User: An arginine projects from a helix of the target, an ATP-binding protein from Actinomycetes, with a tryptophan, a tyrosine and a glutamate of an antibody Fv gathered around it. These are the sequences.

Target: MTPQAAQAAVDSACRRLRLPTVRAVIDEAVKVAEREQLTSHGFLAELLLAECDDRDRRSTLRRVAAAGFPRQKWLGDFDF

Starting Fv: VH: QVQLVQSGAEVKKPGSSVKVSCKASGYLFQFRTMHWVRQAPGQGLEWMGWIYAYDDETQYNEKFKGRVTITADKSTSTAYMELSSLRSEDTAVYYCARLSSIDSYWGQGTTVTVSS VL: DIQMTQSPSSLSASVGDRVTITCKASQNIDDRLAWYQQKPGKAPKSLISSASSLQSGVPSRFSGSGSGTDFTLTISSLQPEDFATYFCQQDYNTPLTFGQGTKVEIK

How should I read the replacements, each made on the incumbent, the best design so far?

Model: Every structure and outcome here is a computed view of the interface, with no laboratory measurement behind it. H: and L: mark the antibody's heavy and light chains, and unprefixed residues belong to the target, including that arginine, R57. Numbering runs sequentially along each chain, without an antibody numbering scheme.

User: The first step is H:L28W, in CDR-H1. What happens?

Model: It ties in silico, so the starting design stays. The leucine lies against V32, A33, L38, F43, E46 and L47, a mostly hydrophobic patch. Tryptophan covers similar ground, exchanging A33 for A29, but the hydrogen bonds from H:G26 to E36 and H:Q30 to E28 disappear. The extra bulk seems to fit at some cost to its neighbors.

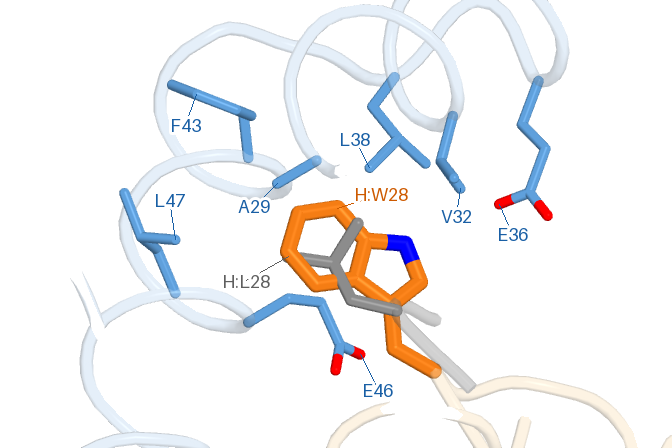
H:L28W beside V32, L38, F43 and L47, with the old side chain gray, the new one orange and target residues blue. Each close-up shows one of several predicted models, with close polar atoms joined by dashes; the text counts only contacts that most of the models share.

User: What about H:R32F, in the same loop?

Model: That is a predicted gain, and it becomes the incumbent. Arginine forms salt bridges with E46 and D53 while resting on L49 and A50. Phenylalanine gives up the charge pairing but packs against all of these residues, and the H:L28 backbone gains a hydrogen bond to E46. Despite its acidic rim, this spot appears to prefer a nonpolar occupant.

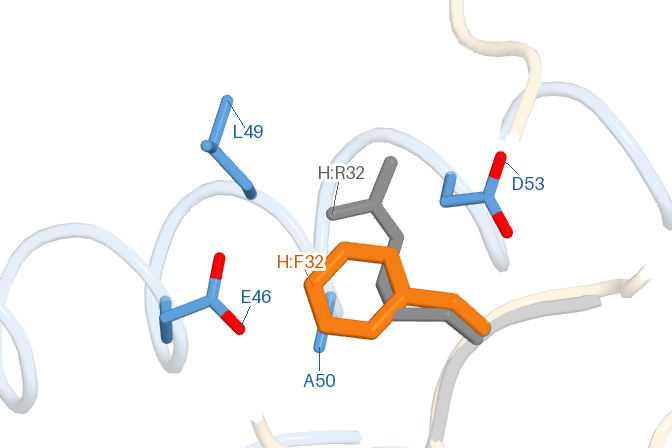
H:R32F among E46, L49, A50 and D53.

User: And if it becomes leucine, H:F32L?

Model: The prediction is level, and phenylalanine stays. Leucine leaves E46 but still covers L49, A50 and D53, while H:T33 recovers a hydrogen bond to D53. A sizable hydrophobic side chain seems sufficient, aromatic or otherwise.

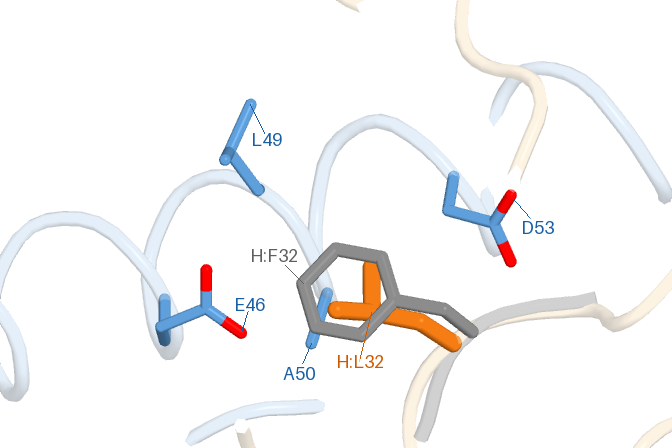
H:F32L with E46, L49, A50 and D53.

User: How does L:T94L fare, in CDR-L3?

Model: It outperforms the incumbent in silico and is carried forward. Threonine only grazes T60 and V64, whereas leucine settles against both. H:W50 also gains contact with T60 and L61, although L:R32 loses its salt bridge to D56. The longer nonpolar side chain probably fills out a hydrophobic patch along this helix.

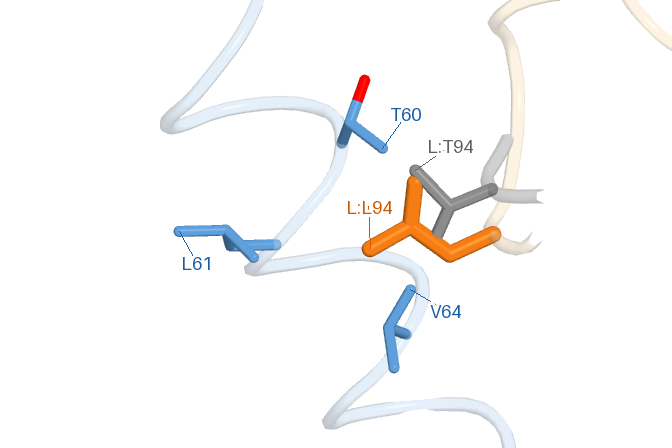
L:T94L next to T60, L61 and V64.

User: What does L:R32L do in CDR-L1?

Model: It makes no predicted difference and is not kept. The arginine touches D56 and hydrogen-bonds to T60, but also sits near the positive R63. Leucine merely brushes R63, so the lost contacts and the relieved repulsion may cancel.

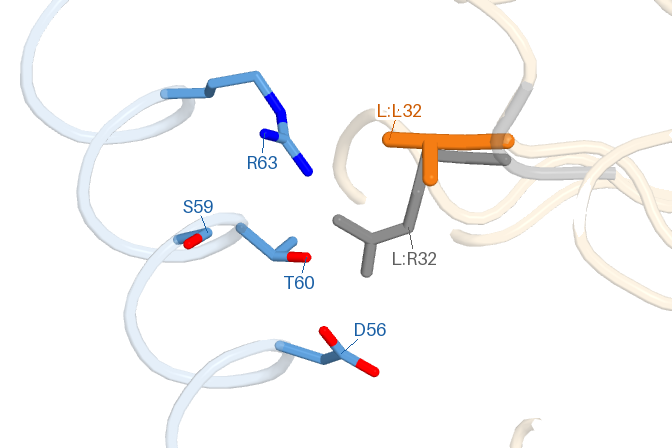
L:R32L near D56, T60 and R63.

User: And L:R32K, which retains the charge?

Model: Another tie in silico, so arginine remains. Lysine also gives up D56 and T60 and scarcely reaches R63. With charged and uncharged replacements faring alike, this position seems to contribute little overall.

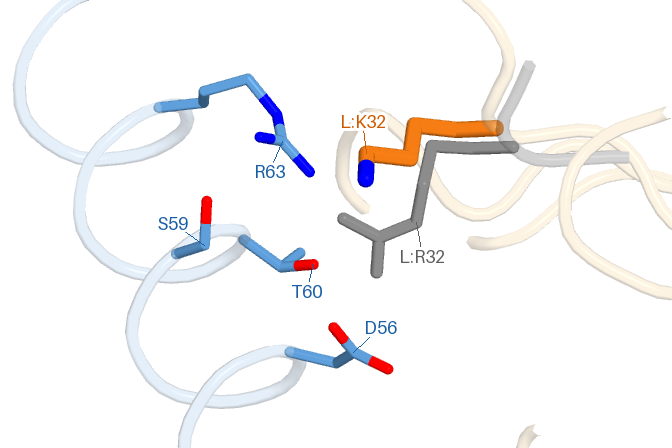
L:R32K near D56, T60 and R63.

User: What comes of H:Y27R together with L:R32S?

Model: The pair matches the incumbent in silico, and neither is adopted. In CDR-H1, a tyrosine that skims the target gives way to an arginine salt-bridged to E46. The light-chain serine drops the D56 and T60 contacts. The effects could offset each other, or the new bridge may add little because H:R98 already pairs with E46 in the starting design.

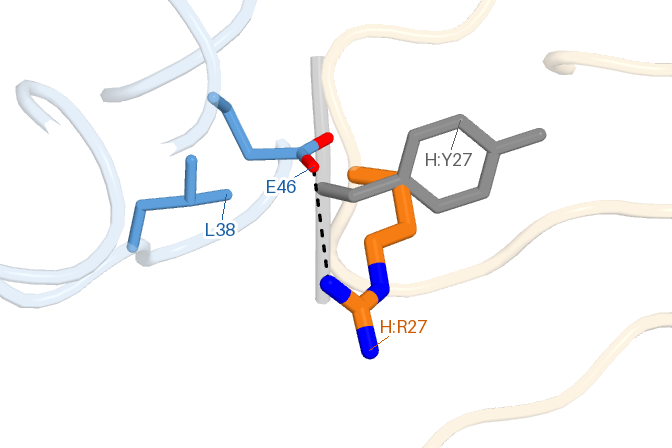
H:Y27R with L38 and E46.

User: What happens with H:G26R, at the start of CDR-H1?

Model: The prediction holds steady, and glycine stays. The backbone hydrogen bond to E36 survives, and arginine adds one to the backbone of Q37. Elsewhere, the H:K74 salt bridge to E28 and the H:S101 hydrogen bond to D56 vanish, perhaps balancing that addition.

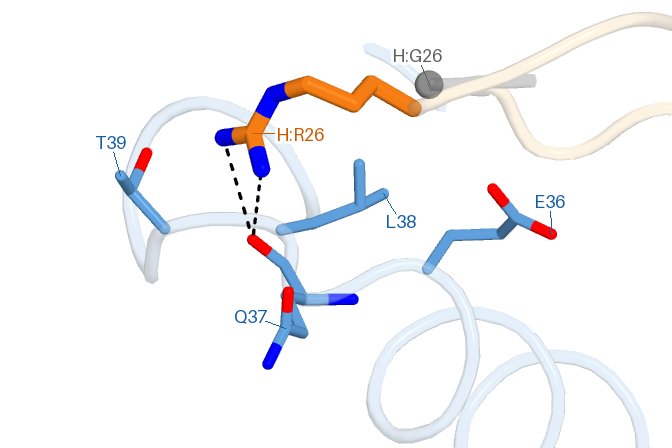
H:G26R beside E36, Q37 and L38.

User: How about H:F32S combined with L:Y92F?

Model: This step underperforms in silico and is discarded. Serine abandons the packing on E46, L49 and A50 and hardly reaches D53, and the backbone hydrogen bonds of H:L28 and H:T33 go too. In CDR-L3, phenylalanine preserves tyrosine's packing and backbone hydrogen bond with R63. The contacts point toward the serine, though this step alone cannot separate the replacements.

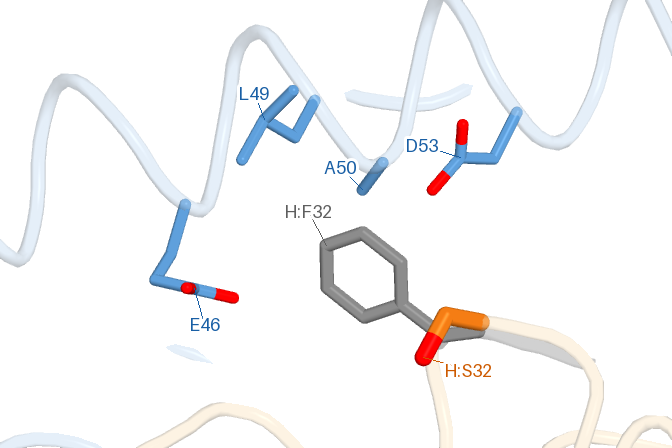
H:F32S with E46, L49, A50 and D53.

User: What if H:F31Y and H:F32Y are made together?

Model: The result is a large predicted loss, and both phenylalanines stay. H:Y31 still lies on V25 and A29, but now hydrogen-bonds to E28. H:Y32 keeps its packing and adds hydrogen bonds to E46 and the backbone of A50. Meanwhile H:Y54 loses A24 and E28, and H:K74 loses its salt bridge. Accommodating the hydroxyls may disturb a close fit, but neither replacement can be singled out.

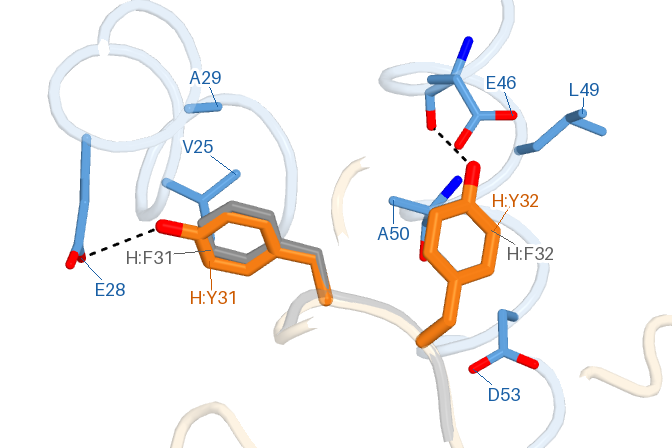
H:F31Y and H:F32Y with V25, E28, A29, E46, L49, A50 and D53.

User: What does L:Y92F do alone?

Model: It is neutral in silico, and tyrosine is retained. Either residue packs against R63 and hydrogen-bonds to it through the backbone, so the hydroxyl looks dispensable. That makes H:F32S the likely source of the loss when the two were combined.

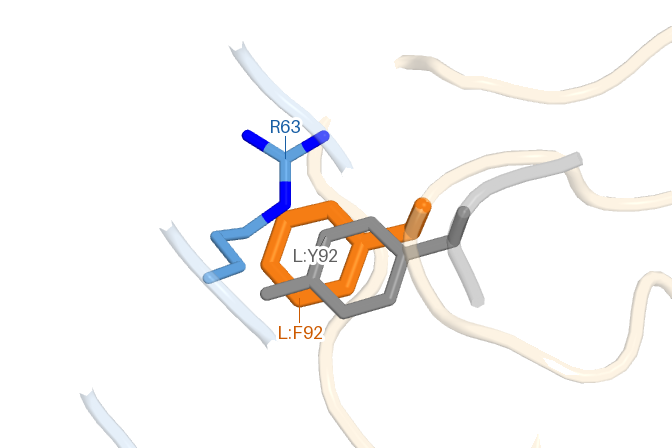
L:Y92F against R63.

User: How does H:Q59Y turn out, in CDR-H2?

Model: It draws level with the incumbent in silico and is set aside. Glutamine rests on L61, and tyrosine extends that contact to V64. However, H:W50 comes away from T60, so the ring may only be redistributing the packing on this helix.

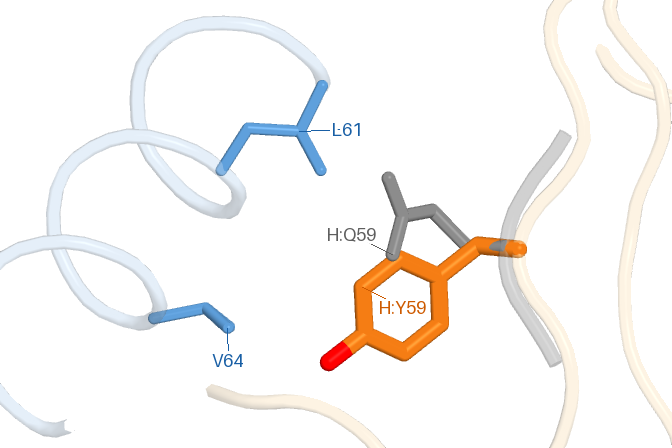
H:Q59Y beside L61 and V64.

User: And H:S101L in CDR-H3, with L:L96F in CDR-L3?

Model: Together they give a predicted gain and form the new incumbent. H:L101 surrenders serine's hydrogen bond to D56 and only lightly touches L49 and C52. L:F96 packs on T60, where the leucine had no consistent target contact. L:R32 trades its T60 hydrogen bond for a D56 salt bridge, while H:D103 ends up near the like-charged E46. Added nonpolar coverage is a plausible explanation, but the credit belongs to the pair.

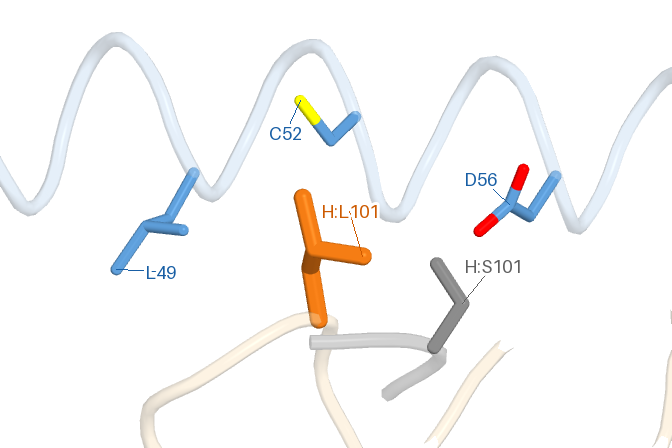
H:S101L near L49, C52 and D56.

User: What is the outcome for H:E57W, in CDR-H2?

Model: It underperforms by a wide margin in silico, so glutamate stays. The salt bridge to R57 is replaced by tryptophan packing on R57 and L61. H:W50 also loses T60, and L:R32 its bridge to D56. With H:W50 and H:Y52 already against it, R57 seems to need a countercharge more than another ring, though the bulk itself may also be disruptive.

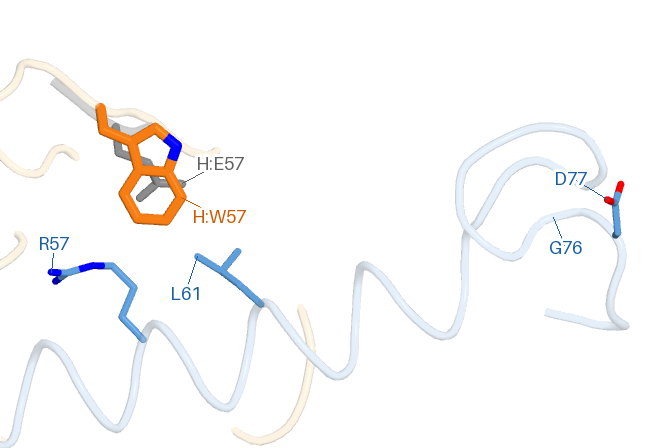
H:E57W with R57, L61, G76 and D77.

User: What about H:Y27W?

Model: No predicted change, and it is not taken up. Like tyrosine, tryptophan only skims V32, E36, L38 and E46. A larger ring apparently offers little at a position so loosely engaged.

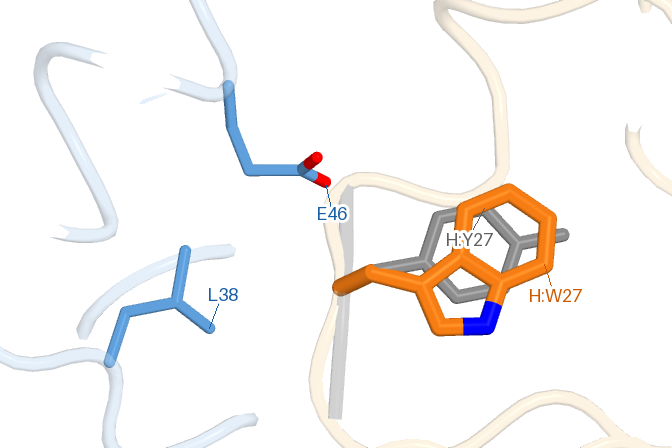
H:Y27W near L38 and E46.

User: How does H:G26R behave on the current incumbent?

Model: It again comes out even in silico, leaving glycine in place. It keeps the E36 backbone hydrogen bond and adds the bond to Q37, this time with no losses elsewhere. That weakens the earlier idea of a trade-off and suggests the added bond, probably exposed to water, is simply worth little.

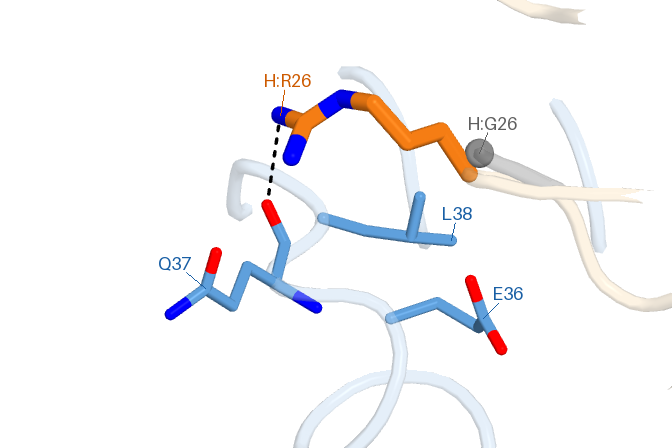
H:G26R beside E36, Q37 and L38.

User: What does H:F31V do?

Model: It brings a predicted loss and is dropped. Phenylalanine spans V25, E28 and A29, while valine keeps V25 and picks up A50 but leaves the others. The L:R32 salt bridge to D56 also goes. Hydrophobicity alone seems insufficient here without the ring's reach.

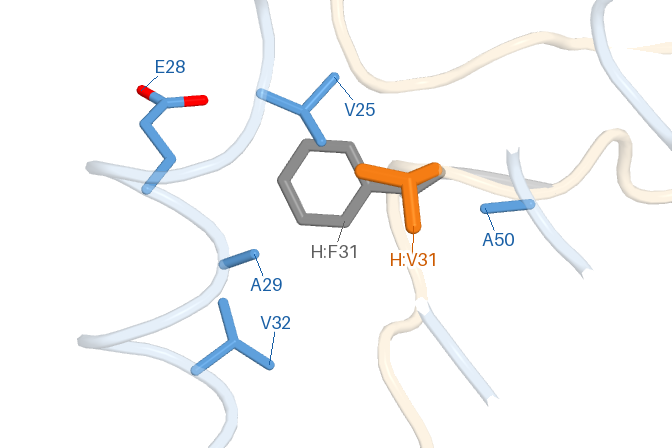
H:F31V with V25, E28, A29 and A50.

User: And H:T58I, in CDR-H2?

Model: The prediction is essentially unchanged, so threonine remains. It has only a glancing contact with G76, and isoleucine has no consistent target contact. The position seems too remote for added hydrophobicity to help.

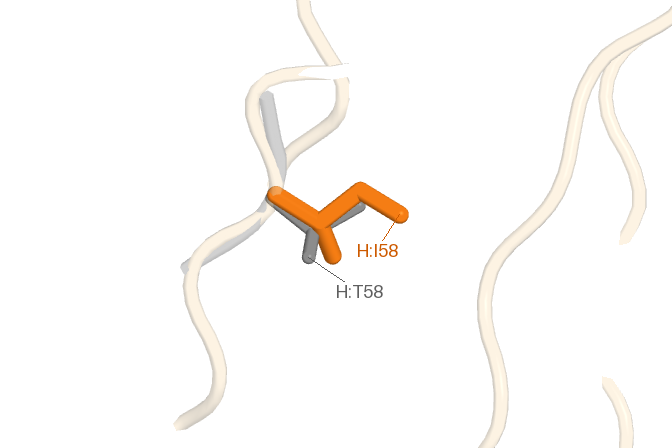
H:T58I, with no target residue close enough to be drawn.

User: Which design comes out best overall?

Model: The one carrying H:R32F, L:T94L, H:S101L and L:L96F. It far outperforms the starting design in silico, and its interface is confidently predicted.

Final Fv: VH: QVQLVQSGAEVKKPGSSVKVSCKASGYLFQFFTMHWVRQAPGQGLEWMGWIYAYDDETQYNEKFKGRVTITADKSTSTAYMELSSLRSEDTAVYYCARLSLIDSYWGQGTTVTVSS VL: DIQMTQSPSSLSASVGDRVTITCKASQNIDDRLAWYQQKPGKAPKSLISSASSLQSGVPSRFSGSGSGTDFTLTISSLQPEDFATYFCQQDYNLPFTFGQGTKVEIK

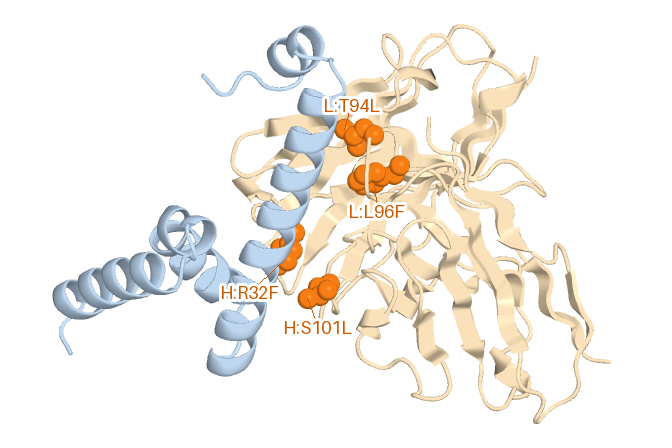
The whole final complex, with the target pale blue, the binder pale orange and side chains that differ from the start as orange spheres.

User: So what does this target want from a binder?

Model: The predictions favor nonpolar side chains fitted to its helical surfaces. CDR-H1 carries much of the interface. H:L28 covers V32, L38 and F43, with no advantage from tryptophan. Position H:31 favors phenylalanine across V25, E28 and A29, and H:32 favors phenylalanine or leucine over L49 and A50, even at the cost of salt bridges.

Around T60, L61 and V64, the predictions favor leucine at L:94 alongside H:W50, with L:F96 supported only in combination with H:L101. The charge with the clearest support is H:E57, paired with R57 beside the rings of H:W50 and H:Y52.

They disfavor shrinking H:F31 to valine or H:F32 to serine, turning both into tyrosine, and exchanging H:E57 for tryptophan. The replacements tried at H:26, H:27, H:58, H:59, L:32 and L:92 bring no predicted benefit, so an extra hydrogen bond or a bigger side chain is not, by itself, something to pursue.